The target is a deazaflavin-dependent oxidoreductase (nitroreductase family) from Micrococcales.

Target sequence: MTETDDEVVAAFRAGRTPPGMHADRLLLLTTTGRRSGDRHTSPLMRLPLPDADHVVASANASPRHPQWFRNLQVDPLVHVEVLGEEYDAVAQVLTHDEHDSAWDWILQFAPFFAEHQAGVDRTIPVVRLDRARPGEPAQGAR

Starting nanobody binder, numbered sequentially along the chain: QVQLQESGGGLVQPGGSLRLSCAASGTISLGLIVGWYRQAPGKERELVASIDLYGNTFYAESVEGRFTISRDNVKNTLYLQMNSLKPEDTAMYYCRDEFSGSWGQGTQVTVSS

In silico complex, binder last:
Amino acid sequence: MTETDDEVVAAFRAGRTPPGMHADRLLLLTTTGRRSGDRHTSPLMRLPLPDADHVVASANASPRHPQWFRNLQVDPLVHVEVLGEEYDAVAQVLTHDEHDSAWDWILQFAPFFAEHQAGVDRTIPVVRLDRARPGEPAQGAR
Amino acid sequence: QVQLQESGGGLVQPGGSLRLSCAASGTISLGLIVGWYRQAPGKERELVASIDLYGNTFYAESVEGRFTISRDNVKNTLYLQMNSLKPEDTAMYYCRDEFSGSWGQGTQVTVSS
Repeated sequence: MTETDDEVVAAFRAGRTPPGMHADRLLLLTTTGRRSGDRHTSPLMRLPLPDADHVVASANASPRHPQWFRNLQVDPLVHVEVLGEEYDAVAQVLTHDEHDSAWDWILQFAPFFAEHQAGVDRTIPVVRLDRARPGEPAQGAR
Repeated sequence: QVQLQESGGGLVQPGGSLRLSCAASGTISLGLIVGWYRQAPGKERELVASIDLYGNTFYAESVEGRFTISRDNVKNTLYLQMNSLKPEDTAMYYCRDEFSGSWGQGTQVTVSS
């Protein structure tokens, strides 16, 4: 977590995403801290697969899972902001064939993830962001 | 498209150090994930190191412990501190903004006794 993260989030929310951050490829993911209960917003690469937005828990090939991923494993109710919309979602960590299919798509979009996966012993998770059903209240708004 | 320019390459002796820089030109910001690649003659271009907006770093096994990647988002500049250089580090070094897919033009690093 850095001041730069806060600046990117603020700029995106104000409609002033910096040019190098390509607003159409940016996704803000808000998770609930597994220890604190605090909300944490992370700017991530948006992977807009046909069925839903996805994010990749590489943390730039860190040997450990990123904090936002660990948060959503405990509380999968997340908030998503992308260019032109925001929505509540249930985070689904993909497994088996779903993971492999999404990974193949992701490697065409962002081939550097292949190098990330080769560099770590853990399987880098792919998370699908399933939109909350229409009419449901935002999860975690209790 | 991000316009990227590398600098800081040169000739050094084994065991020496160099610091490479990669500046994003104009009003263009570096993206969420940026990195350094290298290509030695007759070899494929390989990822050397990368860094994301959070400061998480990746290093190829061959350079881990000797190279340090960093980014300065105020200056829109990516750095690679290269210590304990070896002849096998000789290559053309390129920066890449993985978020945009843009490449720099390259800077030559030559490690020779």

All structures here come from modelling, and every effect on binding is predicted from those modelled interfaces rather than measured.

Does changing the binder's Leu53 to Val and Phe58 to Tyr raise, lower or preserve predicted binding?

Result: It lowers predicted binding, so the starting design remains the template, the best design so far. In CDR2, Leu53 rests against the target's Thr4, Val8 and Met21, and Phe58 against its Asn60 and Ala61. Valine shortens one side chain and tyrosine adds a hydroxyl to the other. The mutant has no reliable pose, and neither replacement can be singled out.

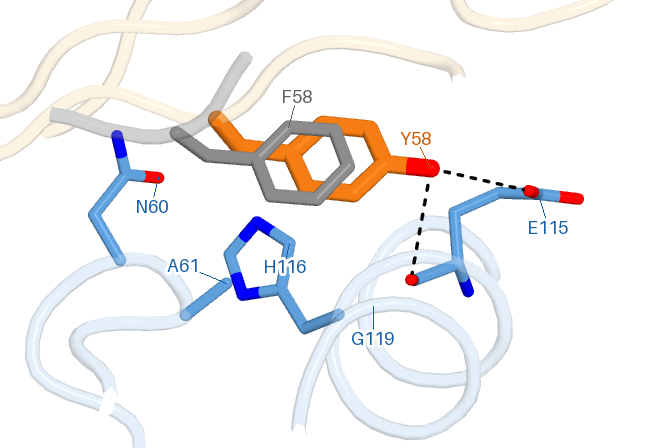
Phe58 to Tyr near the target's Asn60, Ala61 and Glu115, with the old side chain gray, the new one orange and target residues blue. The close-ups each come from a single predicted structure, whose polar contacts are dashed; the text counts only contacts that most of the models share.

Is predicted binding preserved, improved or reduced after Ser29 to Pro?

Result: Reduced, in the prediction. This CDR1 serine only grazes the target's Pro18 and Gly20, so the contacts explain little. Proline restricts the backbone, which may disturb the loop in this design, and the mutant's placement is uncertain.

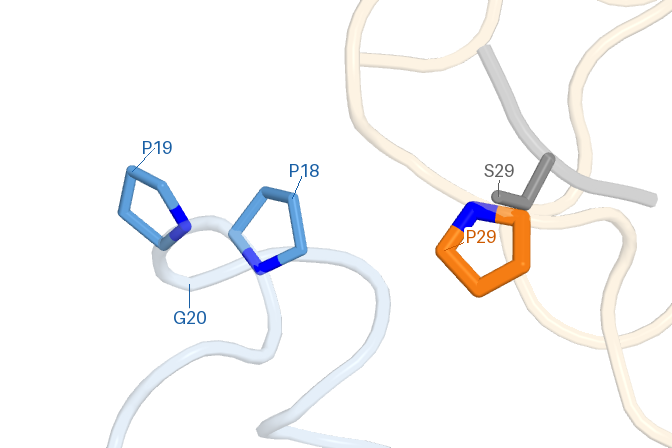
Ser29 to Pro beside the target's Pro18, Pro19 and Gly20.

Suppose Ser50 to Asp is introduced. Is binding predicted to drop?

Result: Yes, it is predicted to drop sharply. Ser50 in CDR2 hydrogen-bonds to the target's Asn60, and the mutant finds no dependable binding position. A larger, charged carboxylate probably fits poorly where a small hydroxyl sat.

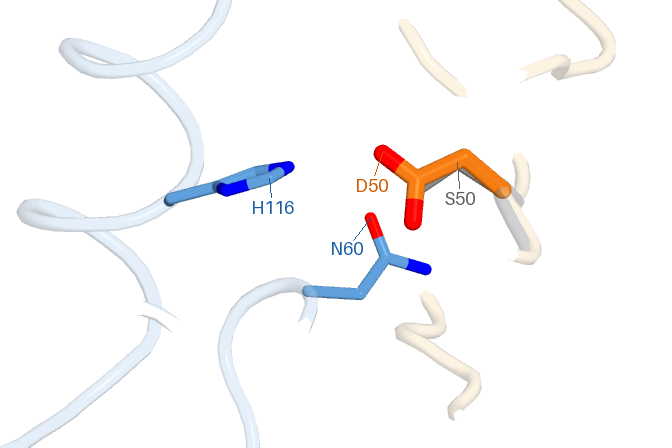
Ser50 to Asp, laid onto the earlier design's pose, with the target's Asn60 and His116.

Is the mutant with Leu53 to Thr and Phe99 to Leu a poorer predicted binder than the template?

Result: Yes, it is computed to be poorer. Phe99 in CDR3 nestles among the target's Met21, His22, Arg25, Leu26 and Met45. Leucine may fill that space less well, while threonine brings polarity to position 53 beside the target's Val8 and Met21. Without a trustworthy pose, either could be responsible.

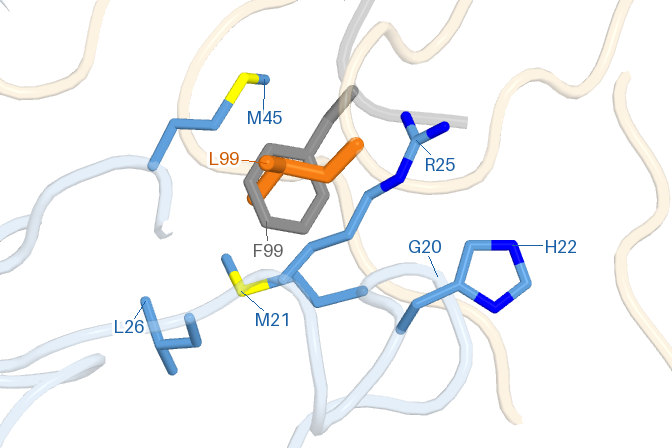
Phe99 to Leu among the target's Met21, His22, Arg25, Leu26 and Met45.

Would Tyr54 to Arg with Asn56 to Arg be a step backward?

Result: No, it is a predicted step forward, and this mutant becomes the template. In CDR2, Tyr54 lay against the target's Asp5, Ser42 and Pro43, hydrogen-bonding to the Pro43 backbone. Arg54 keeps only the Asp5 contact, where its positive charge plausibly helps. Arg56, like the asparagine, touches the target's Ala59 and makes a backbone hydrogen bond with Asn60.

Elsewhere, the binder's Ile28 and Ile33 gain contact with the target's Pro19 and Asn60 respectively, while Phe99 loses Met21. This mutant alone cannot divide the credit between the arginines.

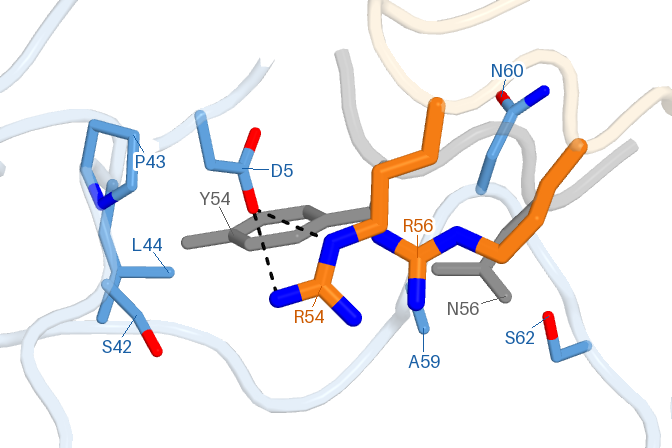
Tyr54 to Arg and Asn56 to Arg, with the target's Asp5, Pro43, Ala59 and Asn60.

What do Ser29 to Arg and Ile51 to Gln do to predicted binding: raise it, lower it or preserve it?

Result: They lower it greatly in the model. Ser29 brushes the target's Pro18, Gly20 and Met21, and Ile51 in CDR2 brushes its Asn60. Such light contacts do not explain why the pose becomes unreliable. Arginine might crowd the target's loop, or glutamine might weaken the binder's own hydrophobic packing.

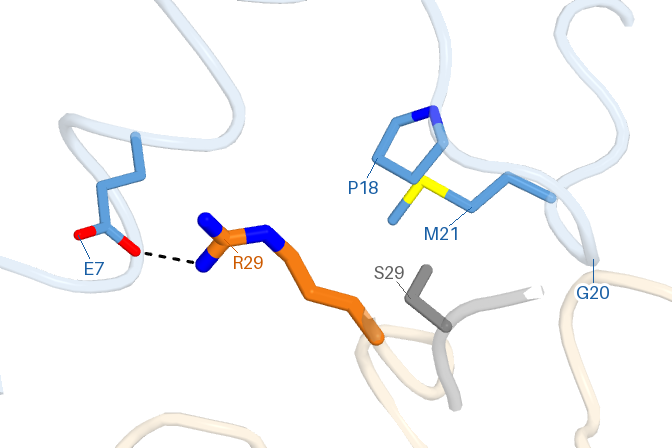
Ser29 to Arg near the target's Glu7, Pro18, Gly20 and Met21.

Following Leu30 to Met and Asp52 to Ala, is binding expected to be preserved, improved or reduced?

Result: It is expected to be much reduced. Leu30 in CDR1 just reaches the target's Gly20 and Met21, while Asp52 in CDR2 sits against its Asn60. Methionine stays hydrophobic, so removing the carboxylate is the larger chemical change, but the mutant has no settled pose to show which matters.

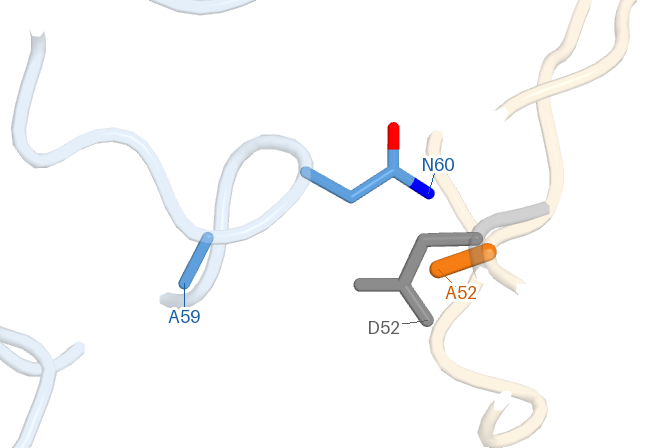
Asp52 to Ala beside the target's Ala59 and Asn60.

Assume Ser29 to Phe and Thr57 to Ser are made together. Is binding predicted to fall?

Result: Yes, a steep fall is predicted. Ser29 skims the target's loop around Gly20, and Thr57 in CDR2 skims its Asn60. The mutant cannot be placed with confidence. Bulk at position 29 is again a suspect, though the methyl group lost at 57 may matter too.

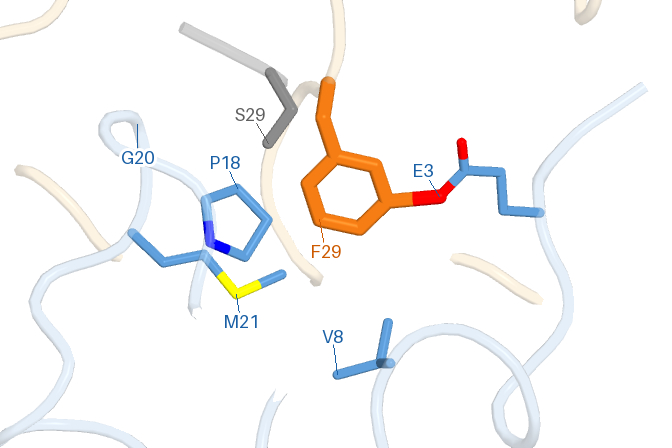
Ser29 to Phe near the target's Val8, Pro18, Gly20 and Met21.

Is the mutant carrying only Asp52 to Ala modelled as a poorer binder than the template?

Result: Yes, it is modelled as far poorer, again without a credible pose. This replacement is therefore damaging even with Leu30 intact. Alanine removes the polar group beside the target's Asn60, which may both complement that amide and help shape CDR2.

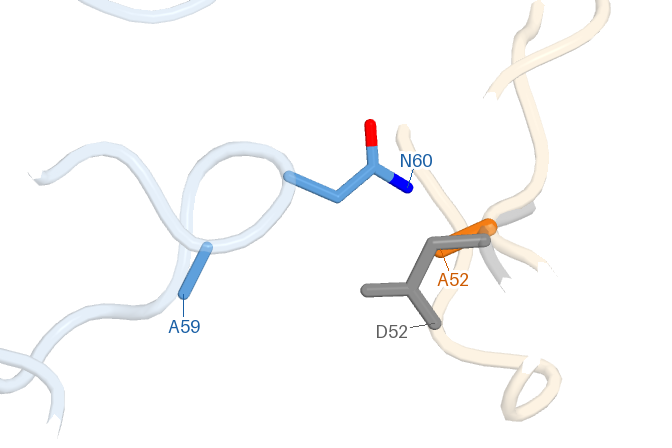
Asp52 to Ala as a single replacement, with the target's Ala59 and Asn60.

Would Leu53 to Gly set this binder back?

Result: No, predicted binding improves, and Gly53 joins the template. Leu53 pressed against the target's Glu3, Thr4 and Val8, whereas glycine only lightly meets Glu3, Thr4 and Asp5.

The binder's Leu32 gains the target's Asp5, Glu98 gains a backbone hydrogen bond with Arg25, and Phe99 recovers Met21. In exchange, Leu32 loses Leu26, Ile33 loses Asn60 and Arg54 loses Asp5. Removing the side chain seems to let the binder settle differently against the target's N-terminal helix, something valine and threonine may be too bulky to allow.

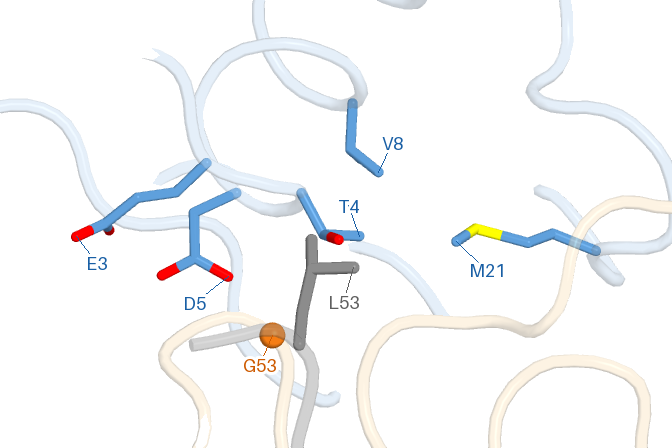
Leu53 to Gly by the target's Glu3, Thr4, Asp5 and Val8.

Do Glu98 to Gln and Ser100 to Trp raise, lower or preserve computed binding?

Result: They lower computed binding substantially. In CDR3, Glu98 touches the target's Phe112 besides bonding with Arg25, and Ser100 has a backbone hydrogen bond with its His22. Glutamine removes a negative charge near Arg25, and tryptophan adds a large ring. Either might account for the lack of a convincing pose.

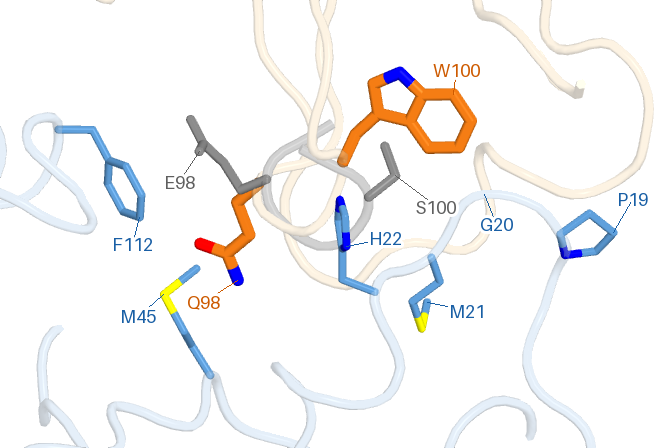
Ser100 to Trp and Glu98 to Gln, with the target's Met21, His22, Met45 and Phe112.

With Leu32 to Ile and Gly53 to Val, is predicted binding preserved, improved or reduced?

Result: Strongly reduced, by prediction. Leu32 in CDR1 spans the target's Thr4, Asp5, Val8, Met21 and Pro43, but isoleucine retains only Val8 and Met21. Val53 brushes the target's Asp5 and Val8, losing glycine's light contact with Glu3 and Thr4. Both new side chains branch close to the backbone and may hinder a snug approach to the helix, though their effects are not separated.

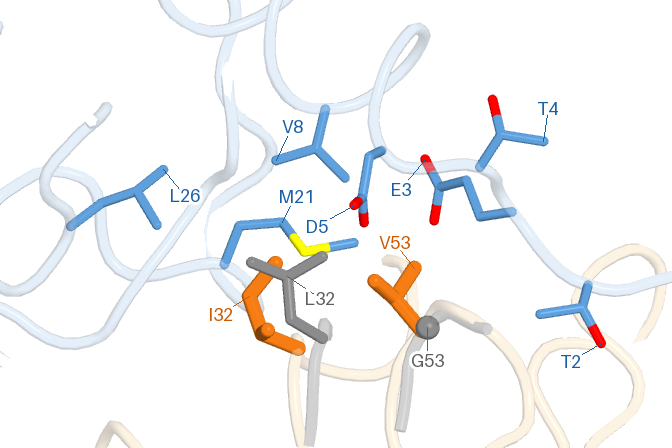
Leu32 to Ile and Gly53 to Val against the target's Thr4, Asp5, Val8 and Met21.

If Gly53 to Val and Ser100 to Gly are introduced, is binding predicted to drop?

Result: Yes, a large drop is predicted, with no clear pose. Valine puts bulk back beside the target's Thr4 and Asp5, and Gly100 may loosen the CDR3 backbone near its His22. Every mutant with Val53 so far has fared worse, but each carries a second replacement.

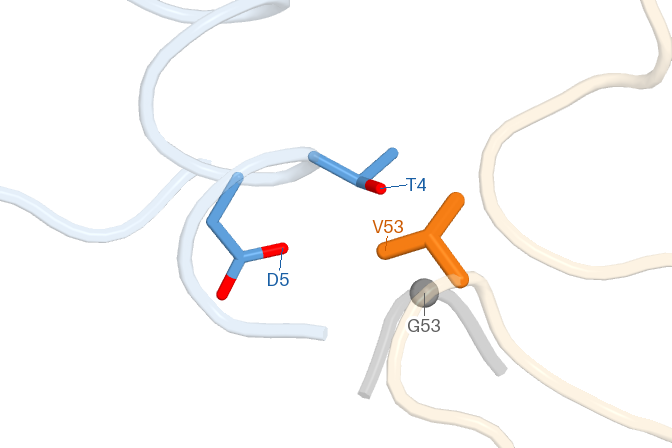
Gly53 to Val next to the target's Thr4 and Asp5.

Is the Arg56 to Asn mutant expected to bind more poorly than the template?

Result: Yes, it is a poorer predicted binder. Asparagine keeps the backbone hydrogen bond with the target's Asn60 and adds a hydrogen bond to Ser62, but loses Ala59. The binder's Leu32 also parts from the target's Asp5. This reversal shows that Arg56 contributes in the present template, perhaps through its long reach across Ala59.

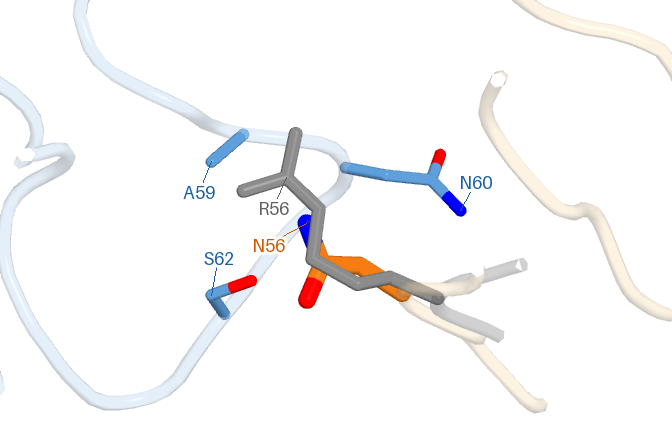
Arg56 to Asn by the target's Ala59, Asn60 and Ser62.

Would Arg56 to Tyr be a backward step?

Result: Yes, predicted binding worsens considerably. The backbone hydrogen bond with the target's Asn60 survives, but the Ala59 contact goes, and the binder's Leu32 again loses the target's Asp5. Size alone appears insufficient: a rigid ring may not follow this loop as flexible arginine does.

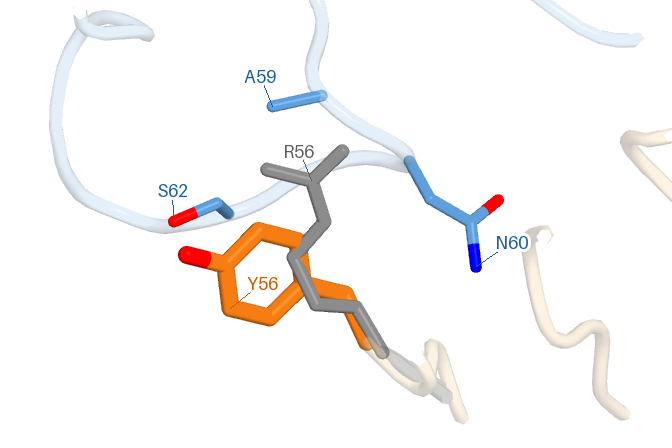
Arg56 to Tyr by the target's Ala59, Asn60 and Ser62.

Does combining Ser29 to Pro with Ser100 to Ile raise, lower or preserve predicted binding?

Result: It raises predicted binding, and both replacements are kept. Ser29 grazed the target's Pro19, while proline makes no lasting target contact. Ile100 keeps the backbone hydrogen bond with the target's His22, and the binder's Phe99 loses Leu44. These contacts do not explain the gain. Pro29 alone was unfavorable in the starting design, so either its effect depends on context or Ile100 outweighs it.

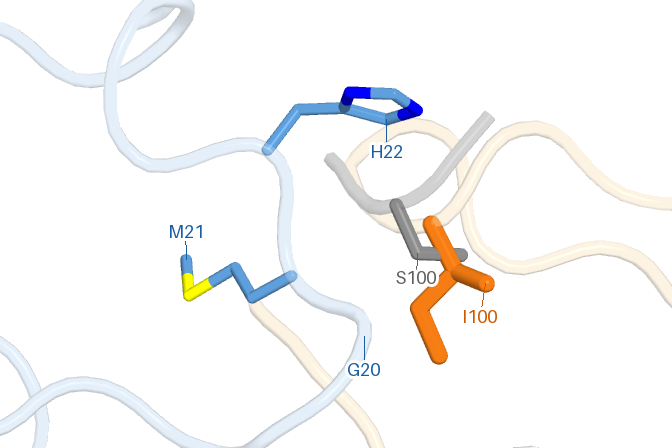
Ser100 to Ile beside the target's Gly20, Met21 and His22.

That mutant is the best overall, predicted to bind far better than the start and modelled with a confident interface. It carries Ser29 to Pro, Leu53 to Gly, Tyr54 to Arg, Asn56 to Arg and Ser100 to Ile.

Final sequence: QVQLQESGGGLVQPGGSLRLSCAASGTIPLGLIVGWYRQAPGKERELVASIDGRGRTFYAESVEGRFTISRDNVKNTLYLQMNSLKPEDTAMYYCRDEFIGSWGQGTQVTVSS

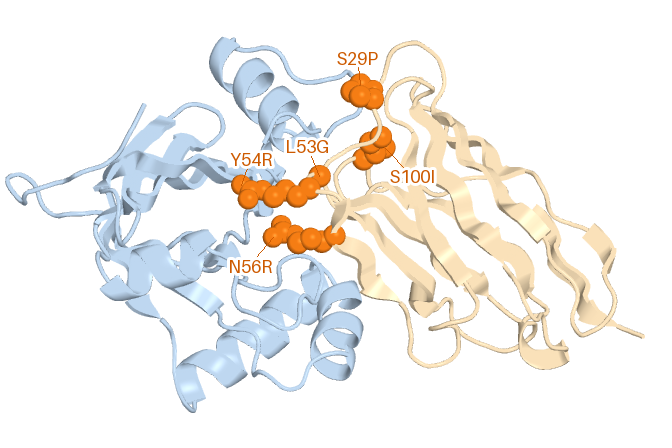
The whole final complex, with the target pale blue, the binder pale orange and side chains that differ from the start as orange spheres.

At the target's N-terminal helix, the predictions favor a close approach, with leucine at binder position 32 and glycine at 53. In the final model, Gly53 hydrogen-bonds backbone to backbone with the target's Thr4, and Arg54 forms a salt bridge with its Asp5. Around the target's Asn60, they favor small, neutral Ser50, polar Asp52 and long, flexible Arg56, with the Phe58 ring alongside. In CDR3, the favored design sets aromatic Phe99 among the target's Met21, Arg25, Leu26 and Met45, with Glu98 and Ile100 making backbone hydrogen bonds to Arg25 and His22 respectively.

The clearest things to avoid, according to the predictions, are aspartate at 50, alanine at 52, and tyrosine or asparagine at 56. Branched side chains at 53 and bulky ones at 29 also look unfavorable, though the branched valine and threonine and the bulky arginine and phenylalanine were tried there only alongside other replacements.